# Substitutions in an antibody Fv modelled against an Xre-like antitoxin domain

The target was an antitoxin Xre-like helix-turn-helix domain-containing protein from Reinekea.

Target sequence: MVPNGGSGTLQSPVHASAALRWFETMRDRQEWALSVDEQCELLGGIPRRTFQVWKKKALNREPVDLSRDVMERLSLLLGIYKAYQLVTPANRPELAGEWFQTPNDHALFQGQSVKTFLLSRGTMAALYAVRRYLDAARG

Starting Fv, with heavy and light chains each numbered sequentially: VH: QVQLQESGPGLVAPSQSLSITCTVSGFSHTSKNINWVRQPPGKGLEWLGMINSSGLTFYNSALKSRLSISKDNSKSQVFLKMNSLHTDDTARYYCARLEYDGFDYWGQGTTVTVSS VL: DIVLTQSPASLSASVGETVTITCRASGNVFGFLAWYQQKQGKSPQLLVYYGSKLVDGVPSRFSGSGSGTQYSLKINSLQPDDFGSYYCQHDFILFTFGGGTKLEIK

Folding the sequences together gives this model.
């Protein structure tokens, strides 16, 4: 079952597989434009070869066993994606990926994009900070 | 050329078991995921289950207790078995290949009628 | 389980018209939404996957759109060959079909 925005609910290898399939879509230029190396960094600096094995299994709808740390990071990234959908005007869905990738003047990001902020820090604290920022943006 | 073809019993009595065979050609069924879908007369599509390339099976939760999917790697065949049939199980049964995050090739389907 | 609600259940339209069919999910499917066309007596055919990607060979007058829980299939300039039934399907966690939309010529 896909988590309802909570961490730790991606405990099932079947759910991890589905989340990894979602994460692959974040390579699209109109989404997050992630490279494979950037994906590995967001998941905690995992080896590229290990990530490619997980991706191949997920695309084949095989269950994937992930560590607790990787599962939590993936869950937070899903949560950030869902939060962007909620703050984006319904008739302009392309803005979610655009806002994630463009420089942000909010004090948290100091002129970096949210993408750059997450990649440069590499911590779960940064993921939670972005989540709080997006919750505040909803009002 | 990718092809899937279903073969089944046609007419089956209530309380009996249904067995349908999906025969594939033009691709390896051991490298692709095969799904079963049914369609009662005049009604919509209902997903029944899947067998993935590793042999793991997944089922529609409402029907799980009555369904079994298996495959024979040497004969390019995937099998659907459904136990304890009801007249409501009357439908056209399809097998389909998962590709492109969707079912890209379907068999022509086989009609199964559950009736006394 | 995620439930898909299609609307309308049936629709009459003339050749040359533009129609839109909608699919609402009870939970986020993250763009993993496909559309199928089924002509009477035939097997379903995949038109769109991942919300908006057209299968090779599908005419560009078909377009899929949407995100989250709300998805649509638009058919511009209906042709005689477009009449039949249309189904949405999510494939995020396993698979579920919508109830279908019958598109009839009028």
């Amino acid at each position: 079952m896909v988590p309802n925005g909570g961490s730790g609910t991606l405990q099932s290898p079947v759910h991890a597989s589905a989340a990894l399939r979602w994460f692959e879509t974040m390579r699209d230029r109109q989404e997050w434009a992630l490279s494979v190396d950037e994906q590995c960094e967001l998941l905690g600096g995992i080896p590229r070869r290990t990530f490619q094995v997980w991706k191949k299994k997920a695309l084949n709808r095989e269950p994937v066993d992930l560590s607790r740390d990787v599962m939590e990071r993936l869950s937070l990234l899903l949560g950030i994606y869902k939060a962007y959908q909620l703050v984006t005007p319904a008739n302009r869905p392309e803005l979610a990926g655009e806002w994630f990738q463009t420089p942000n003047d909010h004090a948290l990001f100091q002129g970096q994009s949210v993408k750059t902020f997450l990649l440069s820090r590499g911590t779960m604290a940064a993921l939670y900070a972005v989540r709080r920022y997006l919750d505040a943006a909803r009002g | 050329q990718v092809q899937l073809q279903e073969s089944g019993p046609g007419l089956v009595a209530p309380s009996q078991s249904l067995s349908i065979t999906c025969t594939v050609s033009g691709f390896s069924h051991t490298s692709k995921n095969i799904n079963w879908v049914r369609q009662p007369p005049g009604k919509g599509l209902e997903w029944l289950g899947m067998i993935n390339s590793s042999g793991l099976t997944f089922y529609n939760s409402a029907l799980k207790s009555r369904l079994s999917i298996s495959k024979d790697n040497s004969k390019s065949q995937v099998f659907l078995k459904m136990n304890s049939l009801h007249t409501d199980d009357t439908a056209r049964y399809y097998c389909a290949r998962l590709e492109y995050d969707g079912f890209d090739y379907w068999g022509q389907g086989t009609t199964v009628t559950v009736s006394s | 389980d995620i439930v898909l609600t299609q609307s309308p259940a049936s629709l009459s339209a003339s050749v040359g018209e533009t129609v839109t069919i909608t699919c609402r999910a009870s939970g986020n499917v993250f763009g993993f939404l496909a559309w199928y066309q089924q002509k009477q007596g035939k097997s379903p055919q995949l038109l769109v996957y991942y919300g908006s990607k057209l299968v090779d060979g599908v005419p560009s007058r078909f377009s899929g759109s949407g995100s989250g829980t709300q998805y649509s299939l638009k058919i511009n300039s209906l042709q005689p060959d477009d009449f039949g039934s249309y189904y949405c399907q999510h494939d995020f966690i396993l698979f579920t079909f919508g109830g279908g939309t019958k598109l009839e010529i009028k």

All structures and binding effects described here were computed, and none was measured.

## Trial 1: heavy Phe58Asn and light Phe32Tyr

Together, heavy Phe58Asn and light Phe32Tyr were expected to weaken binding relative to the starting design. Heavy Phe58, in CDR-H2, had only grazed target Val14 and Arg61, whereas light Phe32, in CDR-L1, had packed against Arg21, Trp22 and Thr25 on a target helix. The variant could not be placed reliably on the target. Losing one ring or adding a hydroxyl to the other may have disturbed the fit, but the effects could not be separated. The starting design remained the current lead.

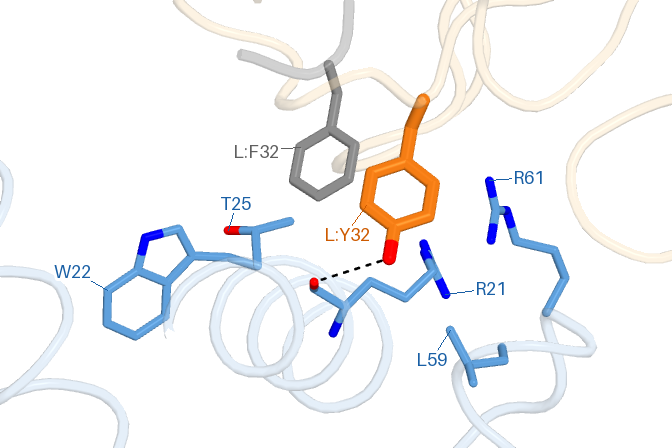
Light Phe32Tyr near target Arg21, Trp22 and Thr25, with the old side chain in gray, the new one in orange and target residues in blue. In every panel, a dashed line is a polar contact in that particular model; the text follows the consensus of the predictions, so the two can differ.

## Trial 2: light Phe92Trp

According to the structural model, light Phe92Trp increased binding to the target. In CDR-L3, phenylalanine had packed against target Ala18 and hydrogen-bonded through its backbone to Arg21. Tryptophan kept both interactions and also reached target Ala19, Trp22 and Leu78, suggesting that the larger ring covered a hydrophobic patch more fully.

Nearby, light Ser67 replaced light Asn28 as the hydrogen-bond partner of target Gln85. Light Asp91 lost its salt bridge to target Arg21 and its backbone hydrogen bond to Arg61, losses that the added packing apparently outweighed. This variant became the current lead.

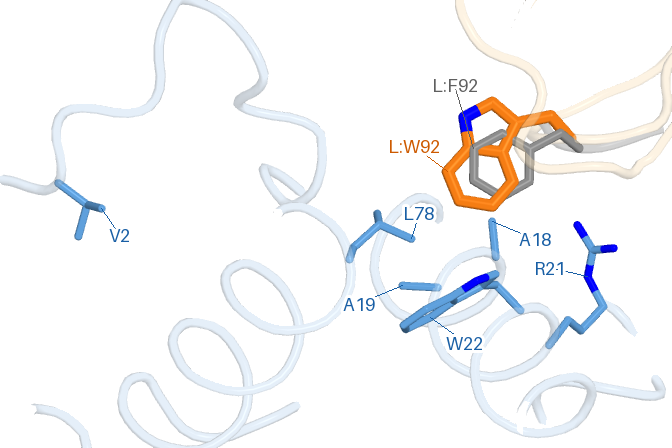
Light Phe92Trp with target Ala18, Ala19, Arg21, Trp22 and Leu78.

## Trial 3: light Phe30Val and light Asp91Trp

The prediction for light Phe30Val with light Asp91Trp was much weaker binding. Phe30, in CDR-L1, had rested on target Leu78 and Tyr81. Asp91, in CDR-L3, had formed a salt bridge with target Arg61 and a backbone hydrogen bond with Arg21. No dependable binding mode emerged for the variant. Replacing a small acid beside an arginine with a bulky neutral ring was a plausible cause, although this pair did not isolate it. Neither substitution was kept.

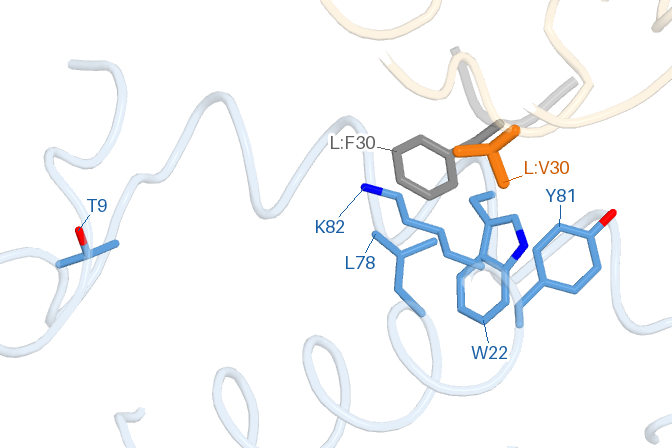
Light Phe30Val with target Trp22, Leu78, Tyr81 and Lys82.

## Trial 4: heavy Asn33Gln

Heavy Asn33Gln was expected to weaken binding. The CDR-H1 asparagine had hydrogen-bonded to the backbone of target Asn60. Glutamine, longer by a methylene group, lay against target Arg61 instead, and heavy Tyr100 lost its backbone hydrogen bond to that arginine. The extension probably left the polar amide without a good partner while disturbing a neighbouring interaction. The current lead was unchanged.

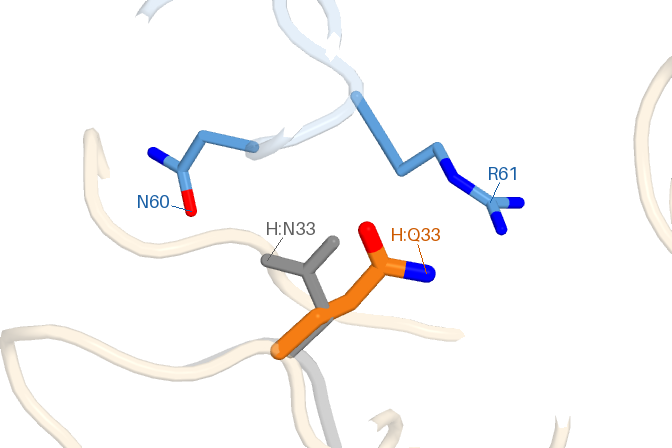
Heavy Asn33Gln beside target Asn60 and Arg61.

## Trial 5: heavy Leu56Phe and light Asp91Pro

In the model, heavy Leu56Phe combined with light Asp91Pro sharply decreased binding. Heavy Leu56, in CDR-H2, had packed against Pro63 in a target loop, and light Asp91 had engaged target Arg21 and Arg61. The variant's position on the target was too uncertain to assign contacts.

Proline removes the negative charge and restricts the backbone, either of which could have disrupted CDR-L3. As in trial 3, loss of Asp91 accompanied a large decline, but a contribution from the second substitution could not be excluded. Both were discarded.

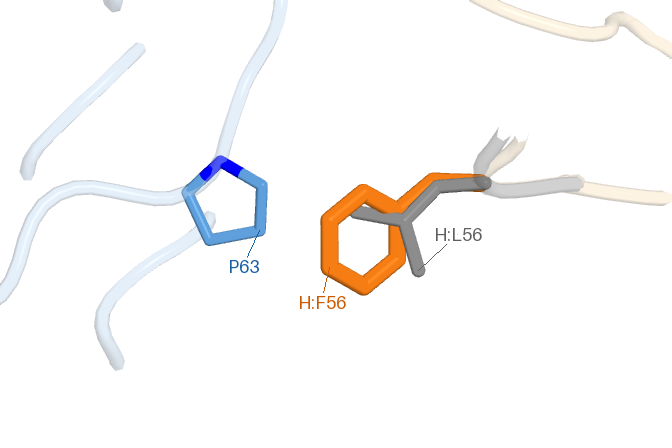
Heavy Leu56Phe near target Pro63, with the variant laid onto the earlier design's pose.

## Trial 6: heavy Ser53Thr and light Ile93Val

Heavy Ser53Thr with light Ile93Val was predicted to leave binding essentially unchanged. In CDR-H2, threonine preserved the serine's hydrogen bond to target Asn60 and added packing against it. In CDR-L3, isoleucine had packed against target His15, while the shorter valine only brushed Val14, His15 and Ala18. The hydrogen bond to target Gln85 passed from light Ser67 back to light Asn28. These conservative changes may have been individually neutral or may have offset each other, and the current lead was retained.

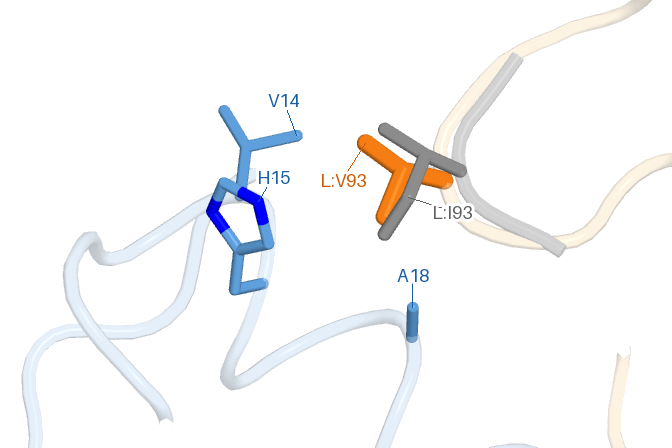
Light Ile93Val with target Val14, His15 and Ala18.

## Trial 7: heavy Asp101Trp and light Ile93Val

Heavy Asp101Trp together with light Ile93Val was expected to improve binding. Heavy Asp101, in CDR-H3, had formed salt bridges with target Arg21 and Arg61, and tryptophan gave these up to pack against Thr25. Light Val93 now packed against target Ala18 as well as His15, the isoleucine's partner. Heavy Tyr100 gained contact with target Leu59, while light Asp91 and Trp92 lost their backbone hydrogen bonds to Arg21.

Burying a carboxylate carries a desolvation cost that salt bridges do not always repay, so nonpolar contact may have suited this site better. Neither substitution was tested alone, however, and both entered the current lead.

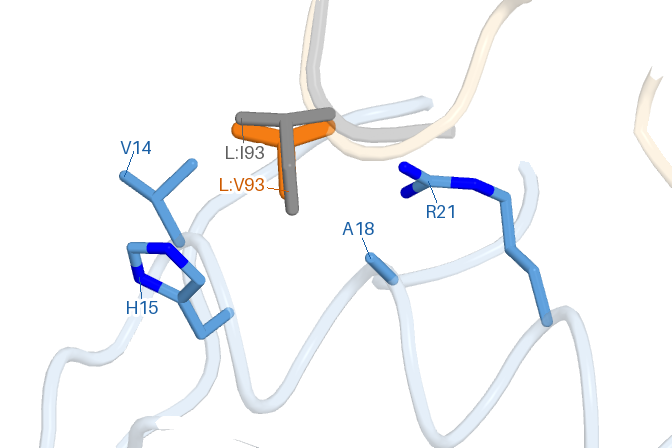
Light Ile93Val with target Val14, His15, Ala18 and Arg21.

## Trial 8: light Phe30Asp

According to the structural model, light Phe30Asp greatly decreased binding. The phenylalanine had lain against target Leu78 and Tyr81, and with aspartate the model found no convincing arrangement of the complex. A charged group was probably a poor match for this hydrophobic helical surface, even with target Lys82 nearby. The substitution was not adopted.

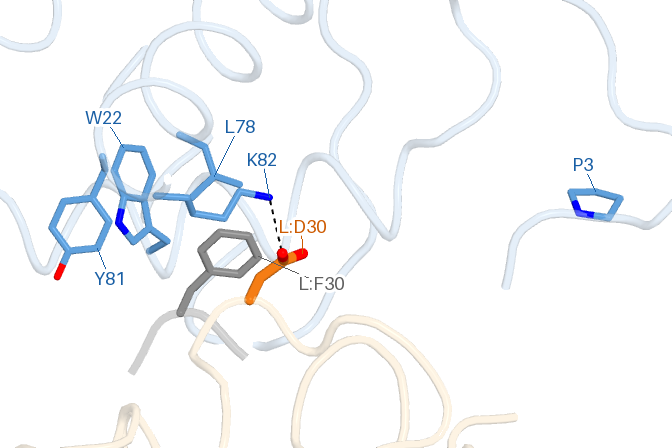
Light Phe30Asp with target Trp22, Leu78, Tyr81 and Lys82.

## Trial 9: light Val93Phe

The computed effect of light Val93Phe was weaker binding. Phenylalanine packed against the same target residues as valine, His15 and Ala18, and light Trp92 regained its backbone hydrogen bond to Arg21. The contacts therefore did not explain the decline, although the ring may have been too bulky for a site that accommodated valine and isoleucine. Val93 stayed in the current lead.

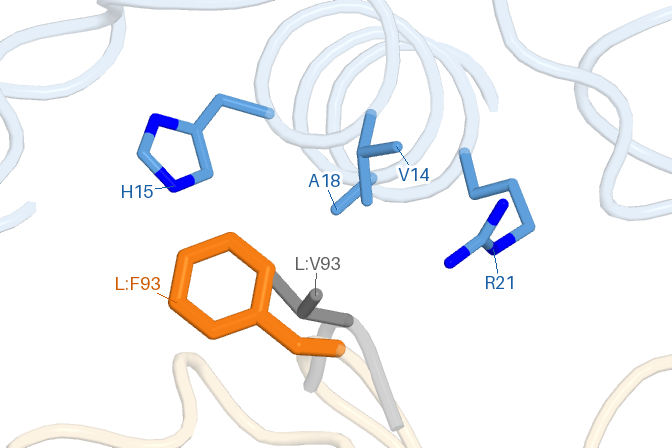
Light Val93Phe with target Val14, His15, Ala18 and Arg21.

## Trial 10: heavy Trp101Leu

Heavy Trp101Leu was expected to leave binding about as it was. Tryptophan had packed against target Thr25, whereas leucine made only marginal contact with Arg61, and light Trp92 lost contact with target Ala19. The indole ring thus appeared dispensable. If position 101 contributed to the gain in trial 7, removal of the aspartate may have mattered more than the choice of hydrophobic replacement. The current lead kept Trp101.

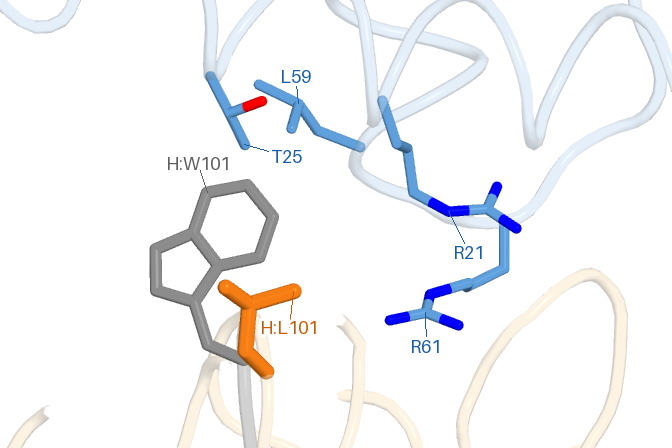
Heavy Trp101Leu with target Arg21, Thr25, Leu59 and Arg61.

## Trial 11: heavy Leu56Lys and heavy Leu98Asn

The model indicated that heavy Leu56Lys with heavy Leu98Asn decreased binding. Lys56 packed against target Glu62, as the leucine had in the current lead, but formed no salt bridge despite the opposite charges. In CDR-H3, Leu98 had packed against target Arg61, while asparagine made no lasting contact with the target.

Light Asp91 and Trp92 gained backbone hydrogen bonds to target Arg61 and Arg21, respectively, and light Val93 lost contact with His15. Reduced nonpolar cover for Arg61 was a possible cause of the decline, though it was not isolated. Both leucines were retained.

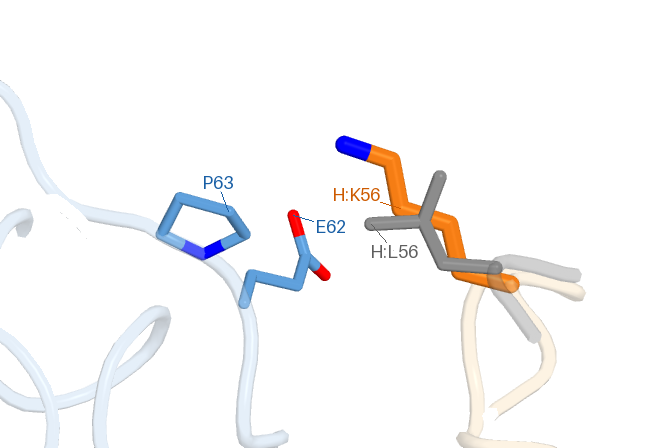
Heavy Leu56Lys with target Glu62 and Pro63.

## Trial 12: light Phe30Val

On its own, light Phe30Val was predicted to strengthen binding. Valine maintained the phenylalanine's packing against target Leu78 and Tyr81 and added Trp22. Light Asn28 gained packing against target Lys82, and light Asp91 gained a backbone hydrogen bond to Arg61. Light Trp92 and Val93 lost contact with target Ala19 and His15, respectively.

A compact hydrophobic side chain may have let CDR-L1 settle more closely without the penalty of a charge such as aspartate. The result also pointed to Asp91Trp as the likelier cause of the decline in trial 3, although the background had since changed. Val30 was carried forward.

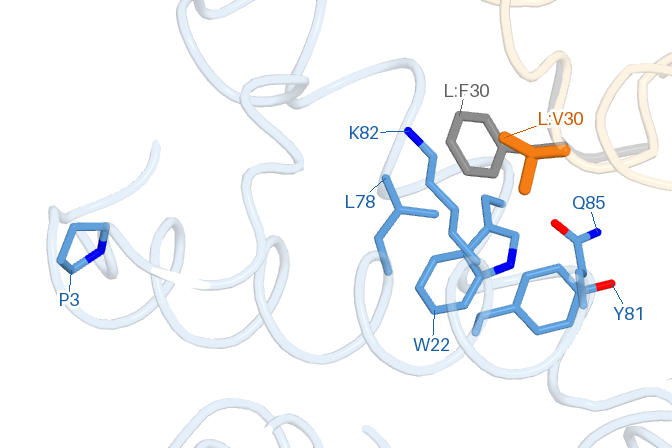
Light Phe30Val with target Trp22, Leu78, Tyr81, Lys82 and Gln85.

## Trial 13: heavy Phe58Tyr and heavy Tyr100Lys

Heavy Phe58Tyr combined with heavy Tyr100Lys was expected to improve binding. Phe58 had made only glancing contact with target Arg61 and Pro63, whereas tyrosine packed against Val14 and hydrogen-bonded to the backbone of Arg61. In CDR-H3, Lys100 kept the main-chain hydrogen bond that Tyr100 had made to target Arg61, while light Asp91 lost its own.

The new hydroxyl offered a plausible explanation, since it added a polar anchor without sacrificing the ring. An effect of the lysine could not be ruled out, and both substitutions joined the current lead.

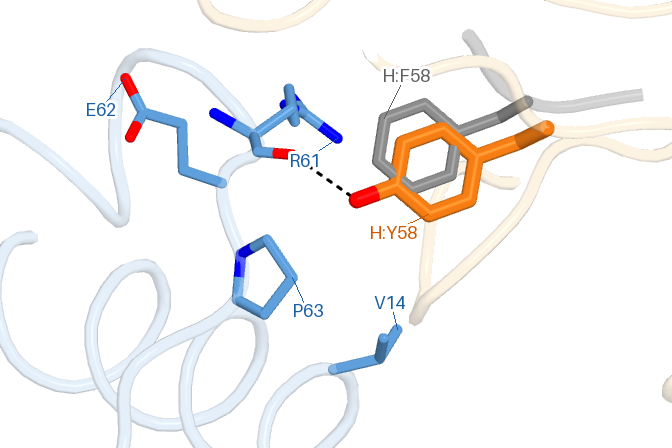
Heavy Phe58Tyr with target Val14, Arg61, Glu62 and Pro63.

## Trial 14: heavy Asn33Ile

According to the structural model, heavy Asn33Ile increased binding. By this stage the asparagine had only slight contact with target Asn60 and Arg61, and isoleucine packed against both. Heavy Asn52 gained packing against target Asn60, heavy Ser53 gained a backbone hydrogen bond to it, and heavy Tyr58 packed against Arg61. Unlike the longer, polar glutamine of trial 4, a branched hydrophobic residue appeared to fill this space and help seat CDR-H2. The variant became the current lead.

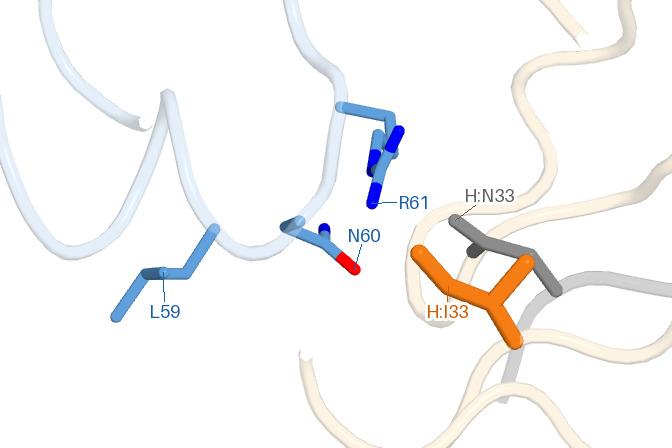
Heavy Asn33Ile with target Leu59, Asn60 and Arg61.

## Trial 15: heavy Ser53Gly

The prediction for heavy Ser53Gly was little or no change in binding. Serine had hydrogen-bonded to target Asn60 through both its backbone and its side chain. Glycine held no persistent contact, and heavy Asn52 also lost its packing against Asn60. The contacts did not account for the neutral outcome, though these hydrogen bonds may have offered little advantage over bonds to water. Ser53 was retained.

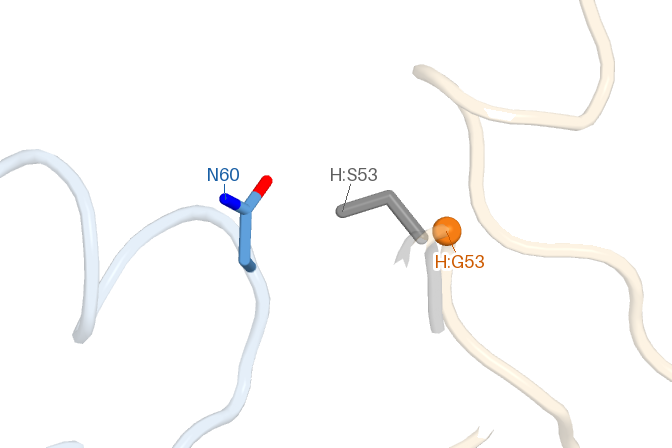
Heavy Ser53Gly beside target Asn60.

## Final design

The best design was that of trial 14, with a confidently modelled interface and much stronger predicted binding than the starting Fv. It carried heavy Asn33Ile, Phe58Tyr, Tyr100Lys and Asp101Trp, and light Phe30Val, Phe92Trp and Ile93Val.

Final sequence: VH: QVQLQESGPGLVAPSQSLSITCTVSGFSHTSKIINWVRQPPGKGLEWLGMINSSGLTYYNSALKSRLSISKDNSKSQVFLKMNSLHTDDTARYYCARLEKWGFDYWGQGTTVTVSS VL: DIVLTQSPASLSASVGETVTITCRASGNVVGFLAWYQQKQGKSPQLLVYYGSKLVDGVPSRFSGSGSGTQYSLKINSLQPDDFGSYYCQHDWVLFTFGGGTKLEIK

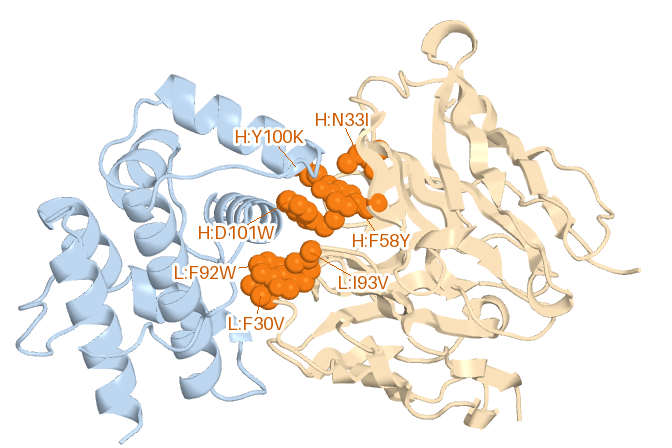
The final complex, with the target in pale blue, the binder in pale orange and side chains that differ from the start as orange spheres.

## What the predictions favor

On the target's helical surface formed by Ala18, Trp22, Leu78 and Tyr81, the predictions favored hydrophobic residues of suitable size: a large tryptophan at light 92 and a compact valine at light 30. Light 93 suited a branched aliphatic residue. Light Phe32 and Tyr50 covered target Thr25, and light Asn28 and Lys53 made polar contacts with target Gln85 and Asp28, respectively, though their individual contributions were not established.

Around target Asn60 and Arg61, the predictions favored nonpolar packing with selected polar anchors. Heavy Ile33 and Leu98 supplied packing, heavy Tyr58 bonded to the target backbone, and light Asp91 paired with Arg61. Heavy 101 accepted tryptophan or leucine despite the nearby arginines, and heavy 53 tolerated glycine.

The clearest substitutions to avoid were aspartate at light 30, phenylalanine at light 93 and glutamine at heavy 33. Paired substitutions also argued, less directly, against replacing light Asp91 or making heavy Leu98 polar.